# Replacing antibody residues against a DUF3768 protein

The target was a DUF3768 domain-containing protein from Alphaproteobacteria.

Target sequence: MTDQTIRIAQLNDLCRAGRDPTARIVITSTCLAALADGADRLAEIAAQAEVLAAVRHYSFRPEDGAERSRGEFTIRRQQVRFVIDYYDASLEWGSENPADPSVTTRVLTIMLPQDD

Starting antibody Fv, numbered sequentially along each chain: VH: QVQLVESGGGVVQPGRSLRLSCAASGFRLIISAMHWVRQAPGKGLEWVAVIDGVSDATYSVDSVKGRFTISRDNSKNTLFLQMNSLRAEDTAVYYCAKDVGVLSPTSGMAVWGQGTTVTVSS VL: QSVLTQPPSVSAAPGQKVTISCSGSSSNIGSNDVSWYQQLPGTAPKLLIYDNNKRPSGIPDRFSGSKSGTSTTLGITGLQTGDEADYYCGTAVSSNSIRVFGGGTKLTVL

Backbone model:
């Protein structure tokens, strides 16, 4: 594992823990609807909180890769996937260096496998 | 690399329907705004519709409202344009295009397909 | 009639520079960022400029954009015969998510 890969993994851990103030965290509408089971807005808020906690506490597997940039788990009987993608500071193009947070905006997408 | 390939064009009579497809690769369709733009023979570009990435909000030009619907199937990474009640003035090359921005729109459409031709004539 | 007004044609010799203007209103160019596109004959449009003056990767710096008030300008220096194409400006309308293009400008390199 390279020093750059270790650094990327550390930054990805900060992102999914909610400790990256520049990161953007999104949940697809299909994922949120599936978790809330078509219930009201309070149920959506609760589902959102639960899935964010599951992502924060996710235990990585070897097949997930060394960057710790993706994972997949089951919650409320739904398969859920998360992926961290690396963009430039303007959220337009890919990051020039994902190991450098000053030029990188991380986007954490929480979705159903079919959304990917 | 980001790629867009349109299909589904053809020759149809007025009042009929067509469904255009845009196969996307190299990016996650779900987080990108996607556009349809058309160009009538010998004319300029005319924007037709957009679907926002995460929110699924859609907007279209007034001349197609109620007749055209933009949509996508994320599992197939494919964008669609359903065109109903077609008119002769809908005759054009139809392009799909990816917005430059991720999550937030920019002023630009970064990647374009090669287009698919729709001809509406008797 | 296009909401954004461009000259129908411009021309210049190889090696020279040219500017292409695009005029709108306070509700479109005046309130929103602009983009510029090149369309070579028989091909799809290609993004040259976005967010008023940014170039995508692969667009040479001889292409430039600017915006002032309700107008935008595409600048092209060091003209080449391969620059002969149609050029379109684009922007949004601030009251909704509608996009608009100019009517296009044909550049001839003589």
């Amino acid at each position: 594992m390279t020093d750059q890969t270790i650094r990327i993994a550390q930054l990805n851990d900060l992102c999914r823990a909610g400790r990256d103030p520049t990161a953007r965290i999104v949940i697809t509408s299909t994922c949120l609807a599936a978790l809330a089971d078509g219930a009201d807005r309070l149920a959506e808020i609760a589902a959102q909180a639960e899935v964010l906690a599951a992502v924060r506490h996710y235990s990585f597997r070897p097949e997930d890769g060394a960057e710790r940039s993706r994972g997949e788990f089951t919650i409320r009987r739904q398969q859920v996937r998360f992926v961290i993608d690396y963009y430039d500071a303007s959220l337009e193009w890919g990051s020039e260096n994902p190991a450098d947070p000053s030029v990188t905006t991380r986007v954490l997408t929480i979705m159903l496998p079919q959304d990917d | 690399q980001v790629q867009l390939v349109e299909s589904g064009g053809g020759v149809v009579q007025p009042g009929r329907s067509l469904r255009l497809s845009c196969a996307a690769s190299g990016f996650r369709l779900i987080i990108s705004a996607m556009h349809w733009v058309r160009q009538a023979p010998g004319k300029g570009l005319e924007w037709v519709a957009v679907i926002d990435g995460v929110s699924d909000a859609t907007y279209s030009v007034d001349s197609v409202k109620g007749r055209f619907t933009i949509s996508r199937d994320n599992s197939k990474n494919t964008l669609f344009l359903q065109m109903n009640s077609l008119r002769a003035e809908d005759t054009a090359v139809y392009y799909c295009a990816k917005d430059v921005g991720v999550l937030s729109p920019t002023s630009g459409m970064a990647v374009w397909g090669q287009g698919t031709t729709v001809t509406v004539s008797s | 009639q296009s909401v954004l007004t461009q000259p129908p044609s411009v021309s210049a010799a190889p090696g020279q520079k040219v500017t292409i203007s695009c005029s709108g209103s306070s509700s479109n160019i005046g309130s929103n960022d602009v983009s510029w596109y090149q369309q070579l004959p028989g091909t799809a449009p290609k993004l040259l400029i976005y967010d008023n003056n940014k170039r995508p990767s692969g667009i040479p710096d001889r292409f430039s954009g600017s915006k002032s008030g309700t107008s935008t300008t595409l600048g092209i220096t060091g003209l080449q015969t391969g620059d002969e194409a149609d050029y379109y400006c684009g922007t949004a309308v601030s009251s909704n998510s509608i996009r608009v293009f100019g009517g296009g400008t044909k550049l001839t390199v003589l």

Every structure and binding outcome here came from prediction, and nothing was measured.

## Round 1: heavy I30V+V102P+S107K

Together, heavy I30V+V102P+S107K were expected to help, and the variant became the parent sequence. In CDR-H3, S107 had made no steady contact, whereas lysine lay against target E92 and formed a salt bridge with it. Heavy P102 kept valine's packing on target Y87 and L91 but lost its backbone hydrogen bond to L91, while neighboring heavy G101 gained one to target E92.

In CDR-H1, V30 stayed on target T28 and also reached D115. Heavy L103 and T106 lost contact with target V107 and E92, respectively. The new charge pair and a stiffer loop were both plausible benefits, but no single replacement could take the credit.

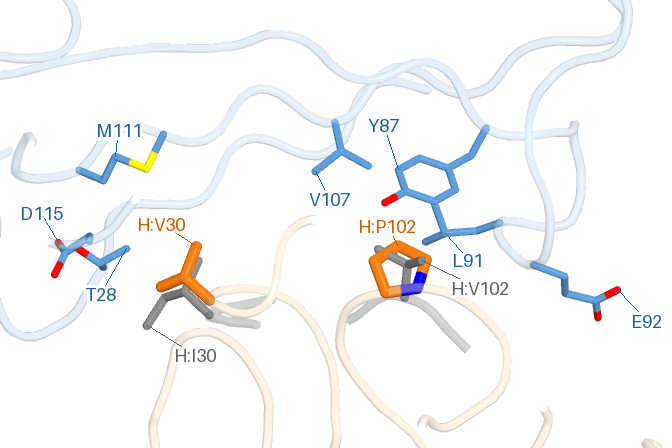
Heavy V102P and I30V near target T28, Y87, L91 and D115, with old side chains gray, new ones orange and target residues blue. Only one of the repeated predictions is pictured each time, with dashes for its possible hydrogen bonds; the discussion ignores those that don't recur across predictions.

## Round 2: heavy L103S

Heavy L103S was expected to hurt badly. This CDR-H3 leucine had rested on target R24 and V26, and with serine the complex could not be modelled reliably. A small polar group probably could not cover the valine and the hydrocarbon stretch of the arginine.

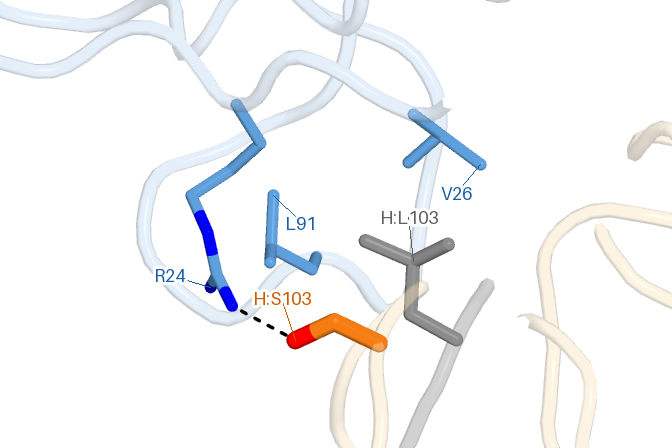
Heavy L103S beside target R24, V26 and L91.

## Round 3: heavy V30I+G53A+P102V

The combination heavy V30I+G53A+P102V was expected to hurt greatly. Heavy I30 only grazed target T28 and D115, where valine had packed, and position 53 in CDR-H2 made no steady contact either way. Heavy V102 recovered its backbone bond to target L91, while heavy G101 lost its bond to target E92. Added packing from heavy I31 on target Y87 and heavy L103 on target V107 did not compensate. The reversions, or alanine restricting a flexible glycine site, could have been responsible.

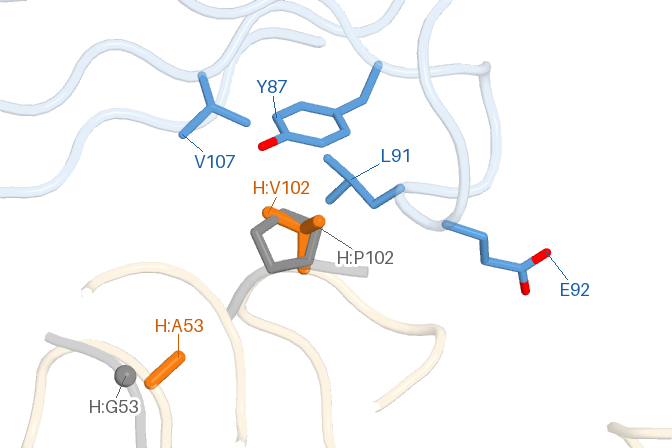
Heavy P102V and G53A, shown with target Y87, L91, E92 and V107.

## Round 4: heavy P102W

On its own, heavy P102W was expected to hurt severely. Proline had fitted against target Y87 and L91, but tryptophan left no dependable binding pose. Its large ring may have crowded a spot suited to compact side chains, and the loop also lost proline's constraint.

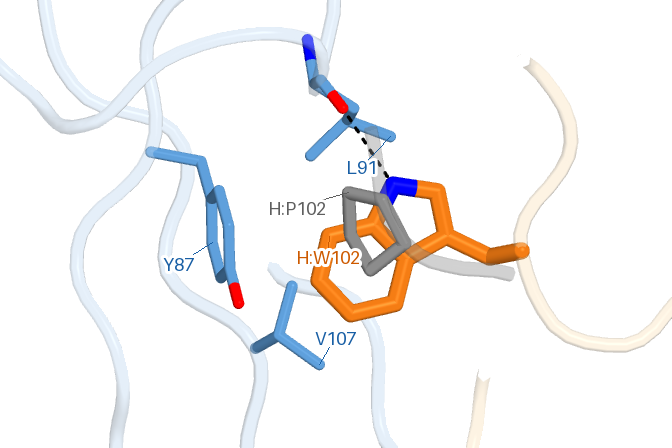
Heavy P102W next to target Y87, L91 and V107.

## Round 5: heavy V30R+I31V

In CDR-H1, heavy V30R+I31V was expected to hurt a great deal. Heavy V30 had touched target T28 and D115, and heavy I31 had sat on target T109. The variant's placement was uncertain, despite the acidic residue near the new arginine. Excess bulk at 30 or reduced reach at 31 could have explained it.

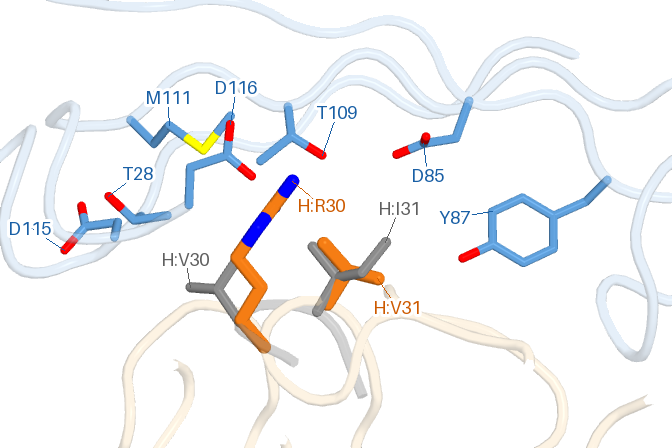
Heavy V30R+I31V with target T28, Y87, T109 and D115.

## Round 6: heavy K107M

Heavy K107M was expected to hurt sharply. Lysine had offered target E92 both packing and a salt bridge, and methionine gave no trustworthy pose. Keeping a long side chain while removing its charge probably left a greasy group beside an acid that needed water or a polar partner.

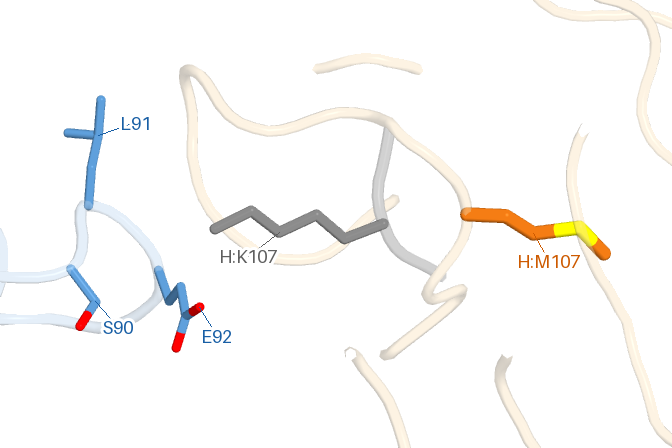
Heavy K107M laid onto the parent's pose, near target S90, L91 and E92.

## Round 7: heavy V54Y+D56N

The CDR-H2 pair heavy V54Y+D56N was expected to hurt. Tyrosine kept valine's contact with target V26 and added a backbone hydrogen bond to S29. Asparagine also bonded to target S29, which aspartate had only brushed. Meanwhile, heavy G101 lost its backbone bond to target E92, so gains in one loop may have come at the expense of another.

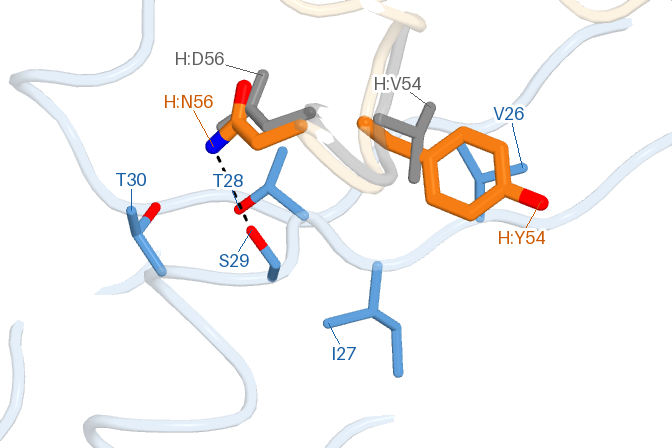
Heavy V54Y+D56N along target V26 through T30.

## Round 8: heavy I31E+V100T + light D51T

Heavy I31E+V100T with light D51T was expected to hurt substantially. In the parent sequence, heavy I31 had packed against target T109, and heavy V100 against target E92 and W93. Light D51 had sat near the like charge of target E92. No reliable complex emerged, so any relief of that repulsion was presumably outweighed by making the packing residues more polar.

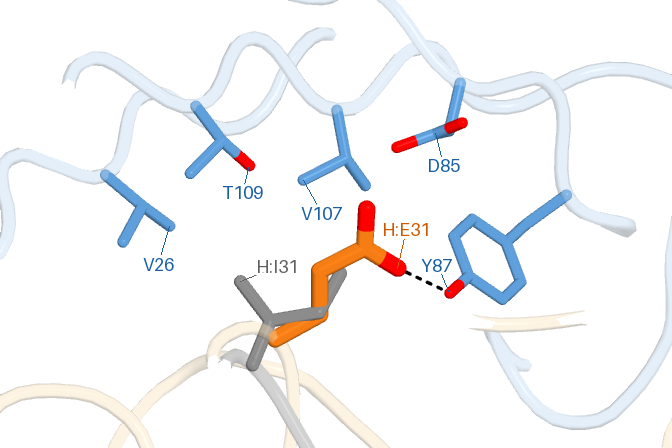
Heavy I31E among target V26, D85, Y87 and T109.

## Round 9: heavy V100I

Heavy V100I was expected to help, and it joined the parent sequence. Both side chains at this CDR-H3 position lay against target E92 and W93, so no new partner explained the gain. Isoleucine's extra carbon may simply have filled the space beside the tryptophan more snugly.

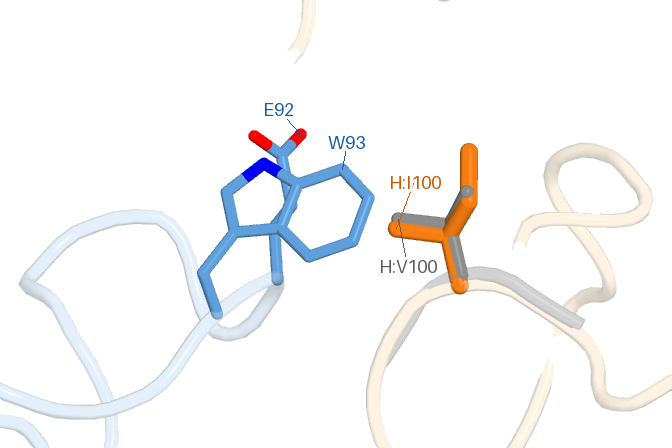
Heavy V100I beside target E92 and W93.

## Round 10: heavy P102V + light R99W

Pairing heavy P102V with light R99W was expected to hurt badly. Valine retained the packing on target Y87 and L91 and restored the backbone bond to L91, and heavy L103 reached target V107. Light position 99, in CDR-L3, had no steady target contact before or after.

However, target E92 lost its hydrogen bond to light Y50 and its salt bridge to light K54. As in round 3, valine's return coincided with a looser hold on that glutamate, though it was again not tested alone.

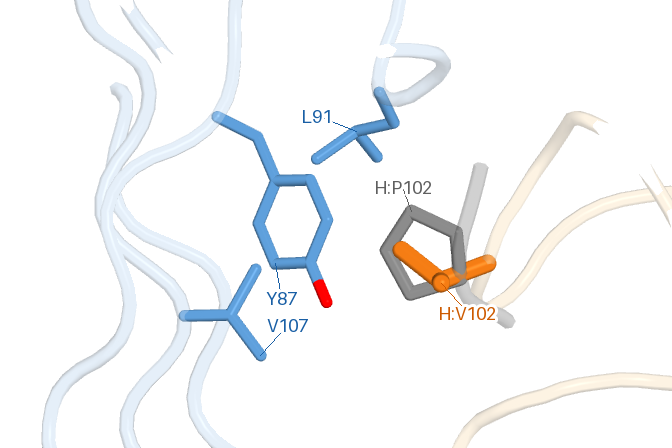
Heavy P102V with target Y87, L91 and V107.

## Round 11: heavy R28K+G101A+P102G

Heavy R28K+G101A+P102G was expected to hurt severely. In CDR-H1, R28 had lain across target V83 and D85 and formed salt bridges with D85 and D116. Heavy G101 had bonded to the backbone of target E92, and heavy P102 had covered target Y87 and L91. The variant could not be placed with confidence. Lysine may have been a poor substitute for arginine's broad charged head, or moving the glycine may have reshaped CDR-H3.

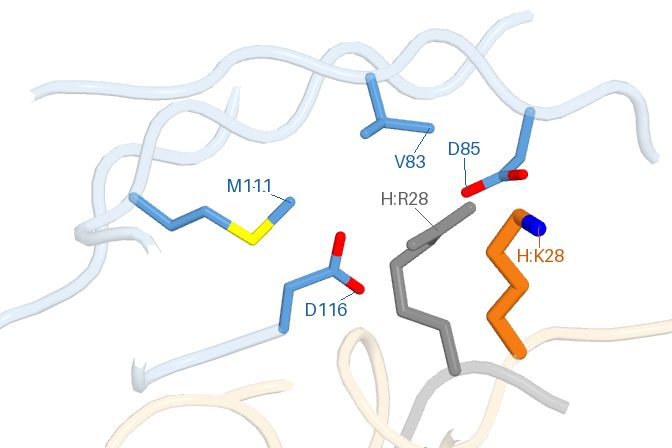
Heavy R28K near target V83, D85, M111 and D116.

## Round 12: heavy I100H+L103E

Within CDR-H3, heavy I100H+L103E was expected to hurt greatly. Isoleucine had packed against target E92 and W93, and leucine against target R24 and V26. Their polar successors produced no convincing pose. Glutamate could in principle have paired with target R24, but this result and round 2 suggested that nonpolar coverage mattered more.

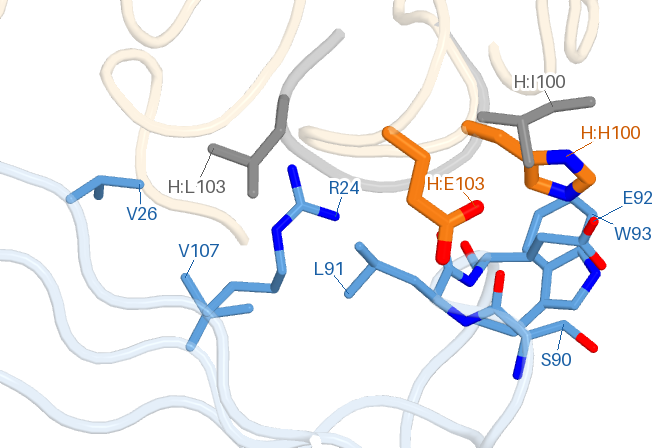
Heavy I100H+L103E laid onto the parent's pose, with target R24, V26, E92 and W93.

## Round 13: heavy S104W + light P56Y

Combined, heavy S104W and light P56Y were expected to hurt a great deal. Heavy S104 had skimmed target R24, and tryptophan found no steady partner. In CDR-L2, tyrosine extended proline's contact with target W93 to E92 as well. Light S57 also met target W93, and heavy V54 and S55 gained hydrogen bonds to target S29.

In exchange, heavy I100 left target W93, and heavy K107 lost its packing on target E92 and its bond to the S90 backbone. The larger rings may have displaced CDR-H3 from more valuable contacts.

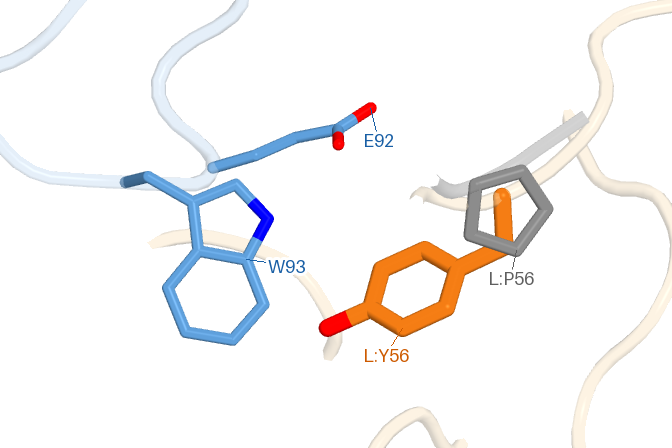
Light P56Y by target E92 and W93, with the old binder laid onto the new pose.

## Round 14: heavy L29F+S32H

Heavy L29F+S32H was expected to help greatly, and both CDR-H1 replacements entered the parent sequence. Direct contacts explained little: neither old residue had steadily touched the target, nor did heavy F29, and heavy H32 only grazed target Y87.

Elsewhere, heavy V54 gained backbone hydrogen bonds to target S29 and heavy L103 reached target V107, while light Y50 lost its bond to target E92. The pair may have worked indirectly, by settling the heavy loops into a better shape.

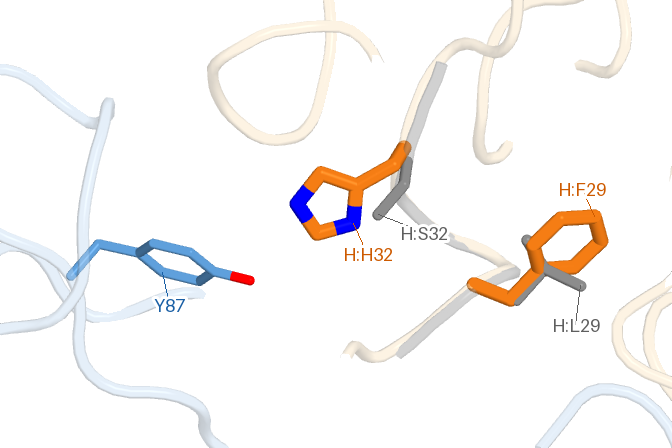
Heavy L29F+S32H, shown with target Y87.

## Round 15: heavy K107G

Heavy K107G was expected to hurt, so lysine stayed. In this parent sequence it had packed against target E92 and hydrogen-bonded to the backbone of S90 and L91. Glycine made no steady contact, and heavy L103 slipped off target V107, although heavy H32 gained a hydrogen bond to target Y87. The penalty was milder than methionine's, perhaps because glycine left room for water, though the parents differed.

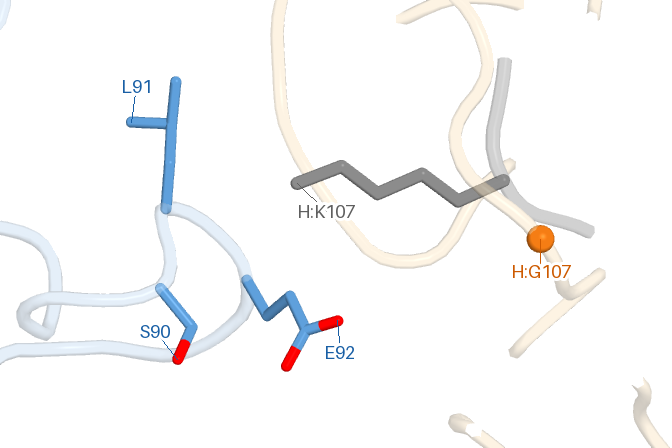
Heavy K107G near target S90, L91 and E92.

## The resulting design

The best design came from round 14 and carried heavy L29F+I30V+S32H+V100I+V102P+S107K, with the light chain unchanged. Relative to the start, these replacements were expected to help greatly, and the interface was predicted with confidence.

Final sequence: VH: QVQLVESGGGVVQPGRSLRLSCAASGFRFVIHAMHWVRQAPGKGLEWVAVIDGVSDATYSVDSVKGRFTISRDNSKNTLFLQMNSLRAEDTAVYYCAKDIGPLSPTKGMAVWGQGTTVTVSS VL: QSVLTQPPSVSAAPGQKVTISCSGSSSNIGSNDVSWYQQLPGTAPKLLIYDNNKRPSGIPDRFSGSKSGTSTTLGITGLQTGDEADYYCGTAVSSNSIRVFGGGTKLTVL

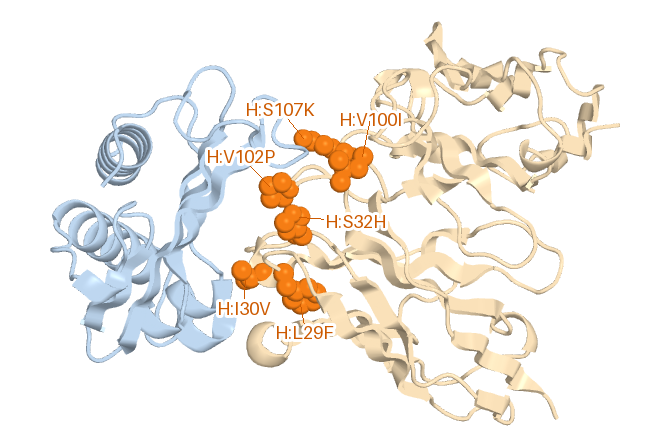
The whole final complex, with the target pale blue, the binder pale orange and side chains that differ from the start as orange spheres.

## What this target wanted from a binder

The predictions favored a CDR-H3 fitted closely to the target's S90 to W93 loop. That meant isoleucine at heavy 100 against target E92 and W93, compact proline at heavy 102 against target Y87 and L91, and lysine at heavy 107 beside target E92 and the neighboring backbone. Heavy 103 did best as a hydrophobic leucine over target R24, V26 and V107.

In CDR-H1, the favored design kept R28 on target D85 and D116 and modest nonpolar residues at heavy 30 and 31, with heavy F29 and H32 as a pair. Evidence for these came only from combined replacements. Heavy V54 on target V26 and S29 added support, as did the unvaried heavy N74 and S75 near target Q114 and D115, and light Y50 on target E92 and W93.

The predictions disfavored variants that made packing residues polar, removed the lysine at heavy 107, or put tryptophan into the tip of CDR-H3. Extra hydrogen bonds were no guarantee of improvement, particularly when CDR-H3 gave up its hold on target E92 or W93.